Designing a minibinder against MsrB

This site on peptide methionine sulfoxide reductase MsrB posed a mixed chemical problem. Its loops exposed prolines, methionines and aromatic rings among polar backbone groups, while a nearby helix carried acidic side chains. A binder had to cover the greasy parts without burying polar groups unpaired.

Target sequence: MLKKDKSELTDIEYIVTQENGTEPPFMNEYWNHFAKGIYVDKISGKPLFTSEEKFHSECGWPSFSKALDDDEIIELVDKSFGMLRTEVRSEESNSHLGHVFNDGPKESGGLRYCINSAAIQFIPYEKLEELGYGDLISHFDK

The starting binder, 65 residues in three helices: MTEEEKKALLKLLILIYKKMREQGVDPENEEQYKEVFKEAIKEFQKHNPDYEFTYKIIEAFFLNA

Computed backbone of the complex, before any changes:
Amino acid sequence: MLKKDKSELTDIEYIVTQENGTEPPFMNEYWNHFAKGIYVDKISGKPLFTSEEKFHSECGWPSFSKALDDDEIIELVDKSFGMLRTEVRSEESNSHLGHVFNDGPKESGGLRYCINSAAIQFIPYEKLEELGYGDLISHFDK
Amino acid sequence: MTEEEKKALLKLLILIYKKMREQGVDPENEEQYKEVFKEAIKEFQKHNPDYEFTYKIIEAFFLNA
Repeated sequence: MLKKDKSELTDIEYIVTQENGTEPPFMNEYWNHFAKGIYVDKISGKPLFTSEEKFHSECGWPSFSKALDDDEIIELVDKSFGMLRTEVRSEESNSHLGHVFNDGPKESGGLRYCINSAAIQFIPYEKLEELGYGDLISHFDK
Repeated sequence: MTEEEKKALLKLLILIYKKMREQGVDPENEEQYKEVFKEAIKEFQKHNPDYEFTYKIIEAFFLNA
């Protein structure tokens, strides 16, 4: 699994993952990225989301209808900045990921995981085996 | 927004978060984080006179999750 030391994080990656920050909408790496593959925790390398659950939401951040494994996601009440939201964090790294909302596609369960690109790393389908994620190749079988 | 404007806005947002860290701002405390927003915009504008970012632009980023 890919791993990254906290000392290797860019300013925005540190602000997002360690200080619960939100990167700008429409100005982040994956908001309009729909290549086949997975999205892993930037720090731990733990798989969190896949391209199969990614959808266009017009919010300006990568949006997913569900996580790969609900046990890898922690949900907390967030009252910051005058809002009431449900924060989502990675269980493994305790990194801030973003928030989950109830306005997602009804046909996919009604949820929208709105995730900061700075908290995740895309792994192309073609590199899953090479990078130690070969057990997830079958997730894309039809 | 141009690519240069996007980069400038990112720098301003990073400045805001760094000031919040340095001052121990509670993001649930409206008076504290709004003061940091105003302070950061003023400091940013001093060094980046070609850009005019307002409190409303910053507020939109924090309030439109």

Every structure and binding verdict here came from prediction, not measurement. Each trial edited the best design so far, called the reference, and was compared with it.

Trial 1 introduced F62I/A65N, and the model suggested higher affinity than before. At the binder's C-terminus, A65 had hardly reached the target, whereas N65 lay against target T22 and W61 and hydrogen-bonded to N116 and, through its own backbone, H99. Binder I62 kept the contact with target F81 and added a backbone hydrogen bond to R85. The new polar pairing probably helped, though neither edit was tested alone. Both were carried forward.

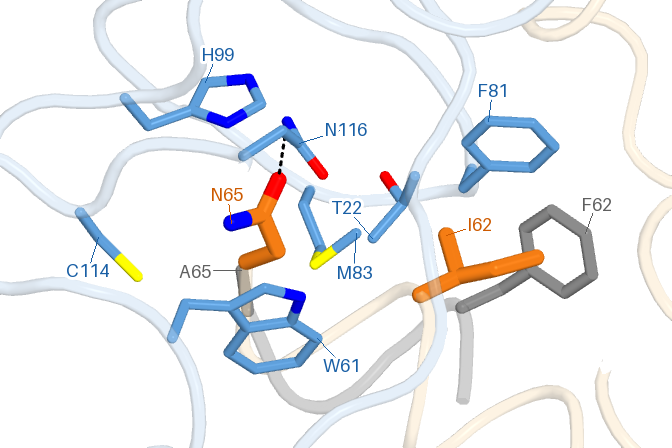
F62I and A65N, with old side chains gray, new ones orange, and target residues including T22, W61, F81, H99 and N116 blue. Throughout, dashed lines are the polar contacts of just the one model drawn; a bond that most other predictions lack is treated as absent in the text.

F61V, in trial 2, was worth a look because it greatly improved predicted binding. In binder helix 3, valine rested on target P25 just as phenylalanine had. Elsewhere, binder K6 gained packing and a hydrogen bond to the backbone of target F26, and binder L9 reached target P24. The bulky ring may have kept helix 1 from settling against this loop. This variant became the reference.

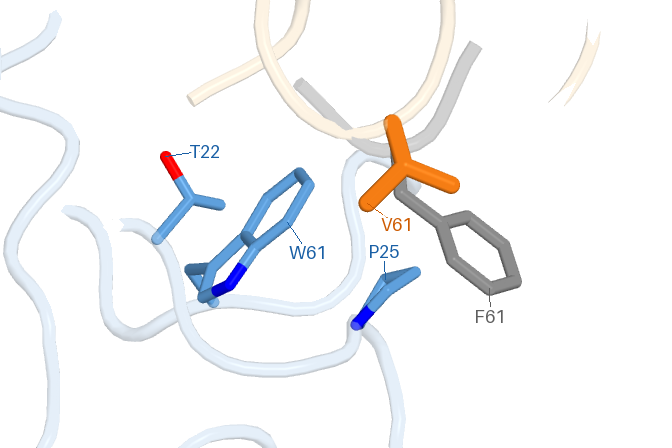
F61V beside target T22, P25 and W61.

Trial 3 altered the binder by P27L, and its modelled grip loosened sharply. This binder loop residue kept its backbone hydrogen bond and packing with target F81 but lost S80. The K6 and L9 contacts the binder had just gained also vanished. Proline restricts the backbone, so it may have held the loop in a shape that fitted the target. The edit was dropped.

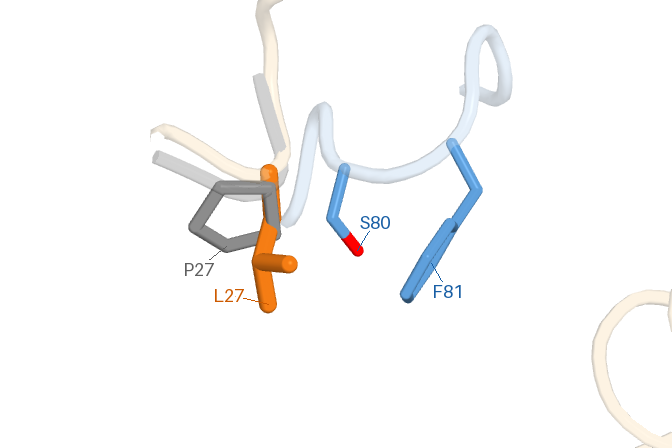
P27L beside target S80 and F81.

In the P27K/Y33F/N65I variant of trial 4, predicted binding was far weaker than in the reference. Binder K27 added a hydrogen bond to the backbone of target E19, but binder F33, lacking a hydroxyl, lost the one to the backbone of target G82. Binder I65 packed more widely and gained a backbone bond to target R85, while giving up the hydrogen bond to N116. The binder's new K6 and L9 contacts disappeared again. No single edit could be blamed, and none was kept.

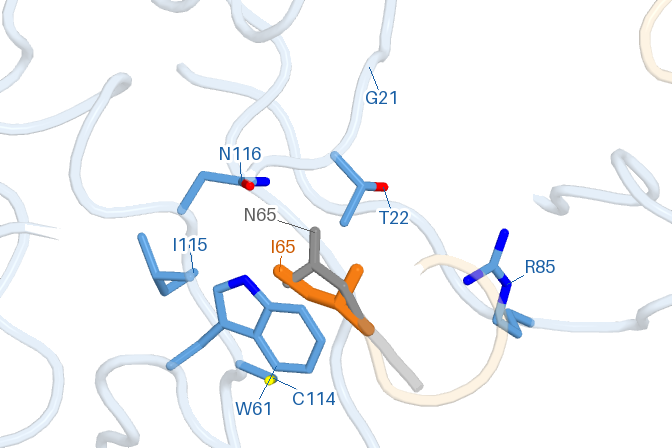
N65I among target T22, W61, R85, C114 and N116.

Trial 5, K6G/Y17F/L63V, was about neutral for computed binding. Binder G6 lost target F26 and only grazed M27, binder F17 traded a hydrogen bond to the backbone of target T22 for packing, and binder V63 kept target M83 but lost F81. Either those contacts mattered little or the effects offset each other. The reference stayed.

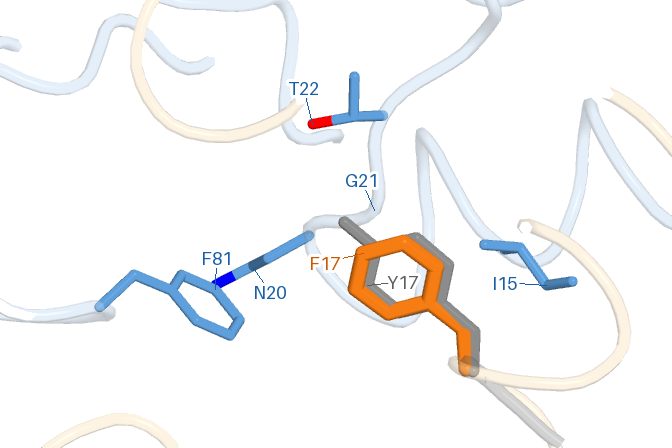
Y17F near target I15, G21 and T22.

When K7E/F37Y was introduced in trial 6, the predicted verdict was impairment. Binder E7 still touched target M27, and binder Y37 still touched target F81, so the contacts did not explain the loss. A reversed charge or a hydroxyl in greasy surroundings could have been responsible. Neither edit was retained.

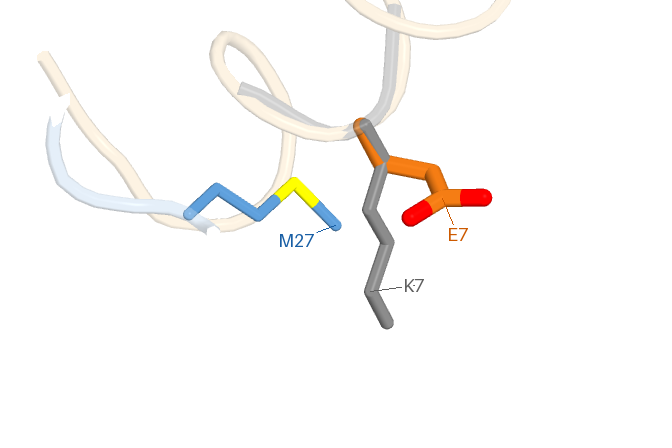
K7E beside target M27.

For I14V/N65S in trial 7, the model suggested much lower affinity. Binder V14, one carbon shorter, kept target I15 but lost D11. Binder S65 hydrogen-bonded to target R85 instead of H99 and N116, and helix 1 lost contacts at target F26 and M27. Both replacements may have lacked the reach of the originals, and the pair was discarded.

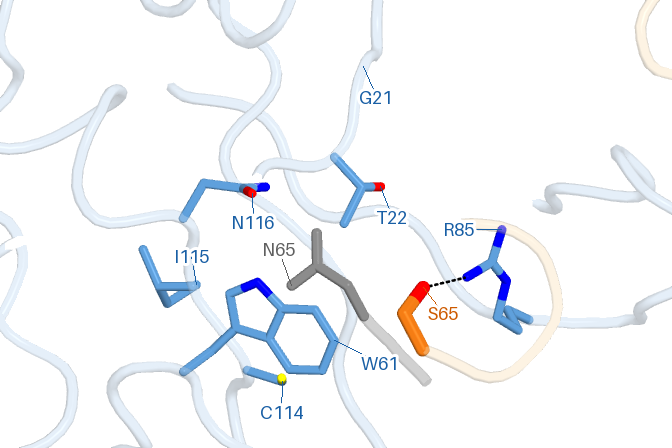
N65S among target T22, W61, R85 and N116.

L9F/M20Y, in trial 8, deserved a look because it severely impaired predicted binding. Binder F9 and Y20 kept their target partners, P24 and F81 respectively, but binder K6, K7 and R21 lost packing on target F26, M27 and E19. The larger, stiffer side chains may have nudged helix 1 out of position. The reference was unchanged.

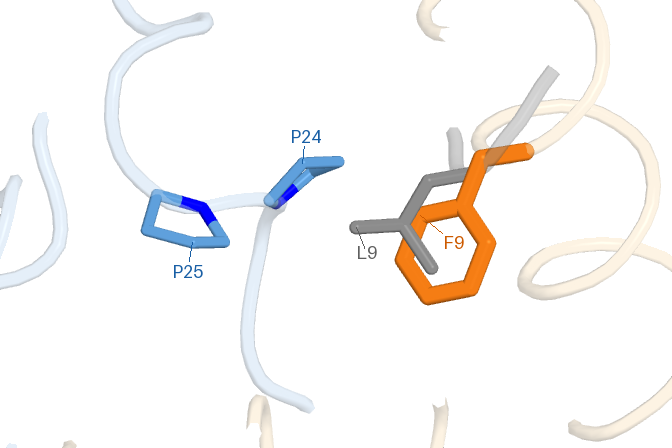
L9F beside target P24 and P25.

Trial 9 altered the binder by I14Y/M20R/E28D, and its expected grip became far looser. The original residues had rested on target D11 and I15, on F81, and on K79, respectively. The variant could not be placed reliably on the target, so its contacts were unknown. Crowding by tyrosine or a charge beside target F81 were only possible explanations. The edits were abandoned.

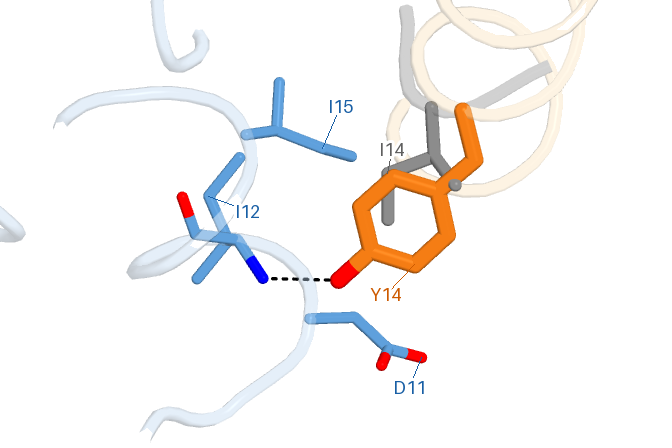
I14Y with target D11, I12 and I15.

In the N64S variant of trial 10, the modelled association was about as strong as in the reference. At the end of binder helix 3, serine touched target W61 as asparagine had, suggesting that the amide added little. The edit was not adopted from this trial.

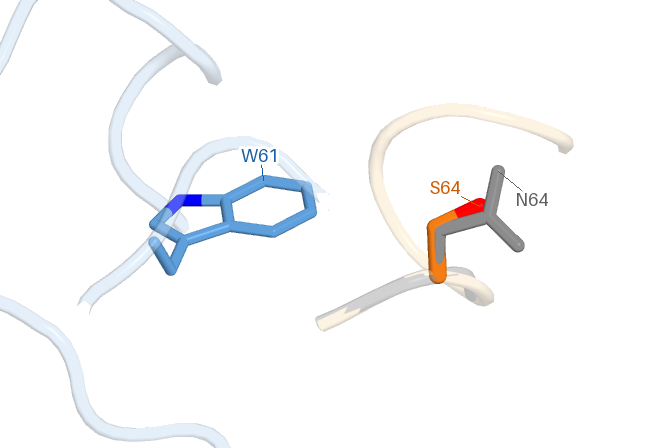
N64S beside target W61.

Trial 11, L9Y/L10I, was strongly unfavorable for predicted binding. Binder Y9 stayed on target P24, but binder I10 lost P24 and only brushed target I12, where leucine had bridged both. The start of the binder also rearranged around target F26 and M27. Isoleucine branches closer to the backbone than leucine, so shape may have mattered, although the tyrosine could also have contributed. Both edits were dropped.

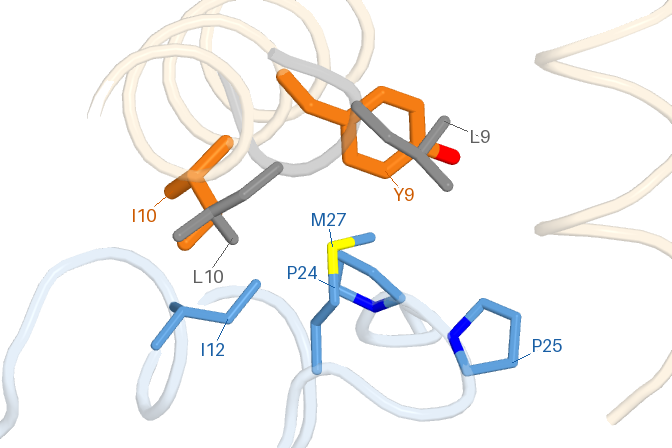
L9Y and L10I near target I12, P24, P25 and M27.

With K7R/R21Q in trial 12, the computed verdict was a large impairment. Binder R7 still met target M27. Binder Q21 still lay against target E19 but, being uncharged, could not keep the salt bridge. Binder K6 and L9 also lost target F26 and P24. The missing charge pair was a plausible cause, though it was not isolated, and the reference stood.

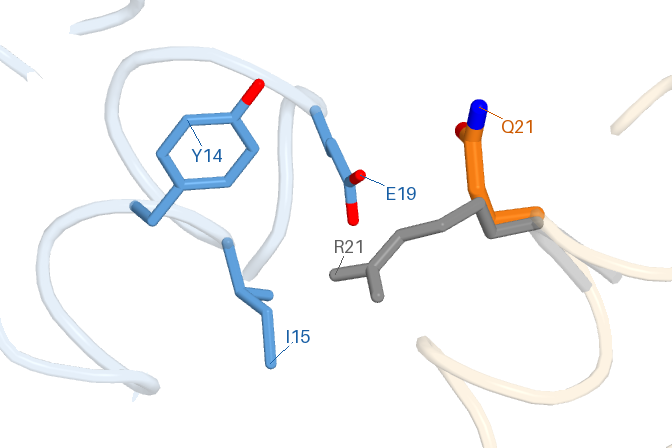
R21Q near target Y14, I15 and E19.

For K6G/N29D/N64S in trial 13, the model suggested higher affinity than before. Binder G6 gave up lysine's hold on target F26, while binder M1 gained packing on target P25. Binder S64 stayed on target W61, and binder position 29 had no stable target contact before or after. N64S alone had been about neutral, as had the set containing K6G, which pointed to N29D or to the combination, but the contacts offered no clear explanation. All three edits entered the reference.

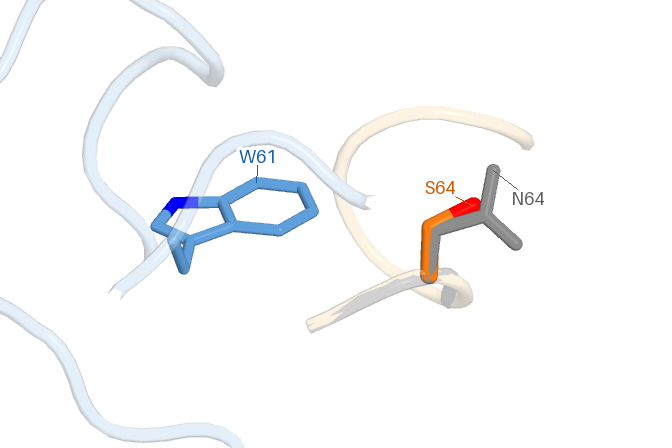
N64S shown with target W61.

E28T/I62Q, in trial 14, merited a look because it greatly weakened predicted binding. Binder T28 still touched target K79. Binder Q62 kept its contacts with target F81 and R85, and both it and binder N65 gained hydrogen bonds to target T22, although binder L63 lost F81. Stripping water from an amide beside that ring may have cost more than the new bonds repaid, or the lost negative charge near target K79 may have mattered. Neither edit was kept.

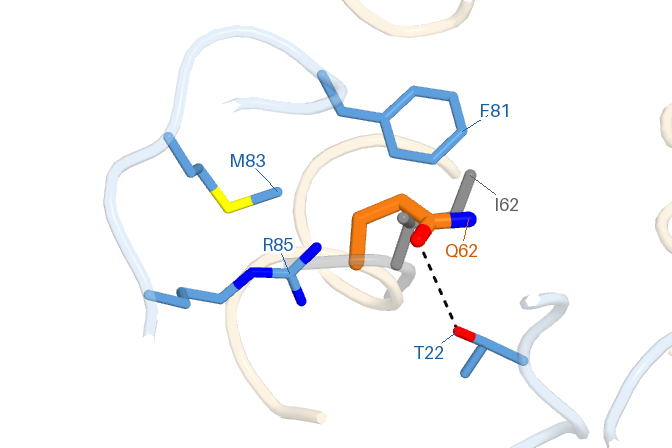
I62Q among target T22, F81, M83 and R85.

Trial 15 altered the binder by L63V, and its modelled grip stayed about the same. The shorter side chain kept target M83 and lost F81, so this particular contact with the ring appeared dispensable. The reference retained leucine.

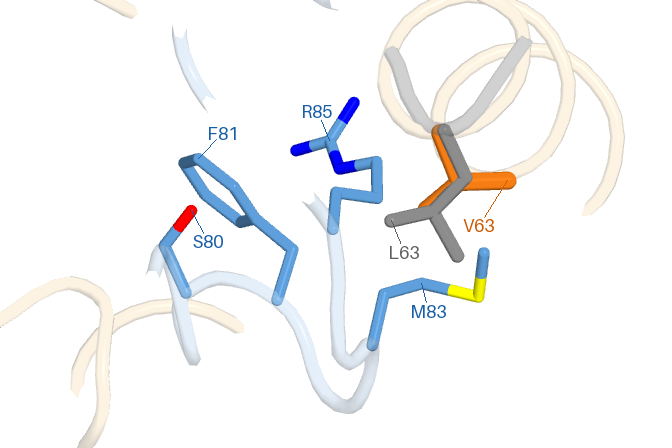
L63V near target S80, F81, M83 and R85.

In the Y33I/V61A variant of trial 16, predicted binding was far weaker than in the reference. Binder I33 still touched target F81 but lost the hydrogen bond to the G82 backbone, where binder E30 now packed. Binder A61 still met target P25, with less surface to offer. The lost tyrosine, an underfilled space at binder position 61, or both could have accounted for the drop. The pair was rejected.

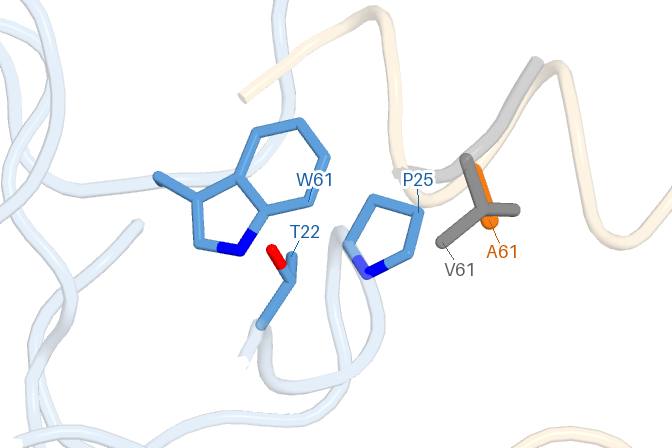
V61A beside target T22, P25 and W61.

Trial 17, M1Y/I14V/S64A, was highly unfavorable for computed binding. Binder Y1 kept target P25 and F26 and added a hydrogen bond to the P25 backbone, while binder A64 stayed on target W61. Binder V14 lost target D11 and I12, keeping only I15. I14V had now appeared in two large losses, making it a suspect, though never a lone edit. Nothing was carried forward.

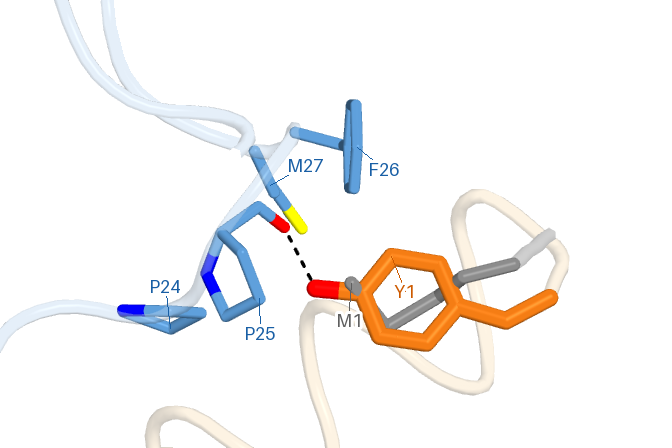
M1Y near target P24, P25, F26 and M27.

When M1Y/G6L/N65F was introduced in trial 18, the predicted verdict was severe impairment. Binder L6 packed against target M27, but binder Y1 made no lasting contact and binder L13 lost target E23. Binder F65 spread onto target G98, H99, C114 and I115 while forfeiting the hydrogen bond to N116. As with isoleucine there, broader packing may have been a poor exchange for a paired amide. The edits were discarded.

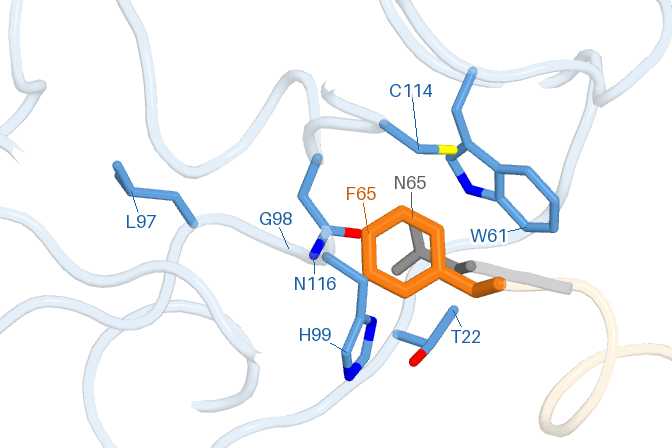
N65F among target T22, W61, G98, H99, C114 and N116.

The best design overall was the one from trial 13. It carried K6G/N29D/F61V/F62I/N64S/A65N and was predicted to bind far better than the start, with a confidently modelled interface.

Final sequence: MTEEEGKALLKLLILIYKKMREQGVDPEDEEQYKEVFKEAIKEFQKHNPDYEFTYKIIEAVILSN

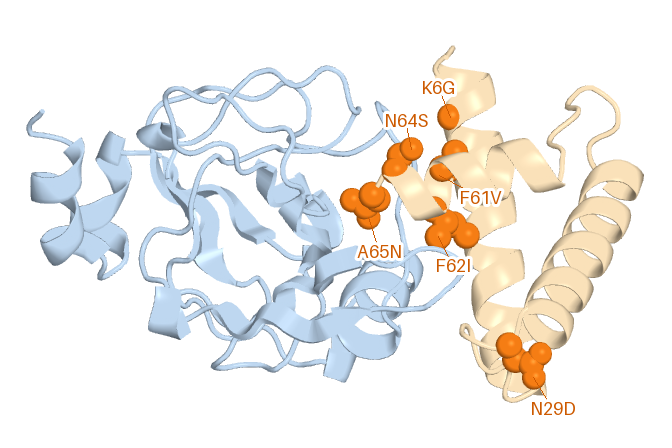
The final complex, with the target pale blue, the binder pale orange, and side chains that differ from the start as orange spheres.

Taken together, the predictions favored closely fitted hydrophobic side chains with polar partners at the edges. On binder helix 1, that meant leucines at 9, 10 and 13 around target P24, isoleucine at 14 against target D11, I12 and I15, and positive K18 and R21 opposite target D11 and E19. Target F81 was surrounded by binder M20, P27, Y33, F37 and I62. Proline at 27 had the most direct support, and Y33 supplied a hydrogen bond to the target backbone.

At the binder's C-terminal end, the predictions favored valine over phenylalanine at 61, against target P25, and asparagine at 65, paired with target H99 and N116. Binder positions 6, 63 and 64 tolerated smaller residues. The changes to avoid, mostly inferred from combined edits, were aromatic bulk at binder positions 9, 14 and 20, shortening I14 or V61, removing the R21 charge or the Y33 hydroxyl, a polar side chain at 62, and replacing N65. Extra contacts alone were no guarantee of better predicted binding.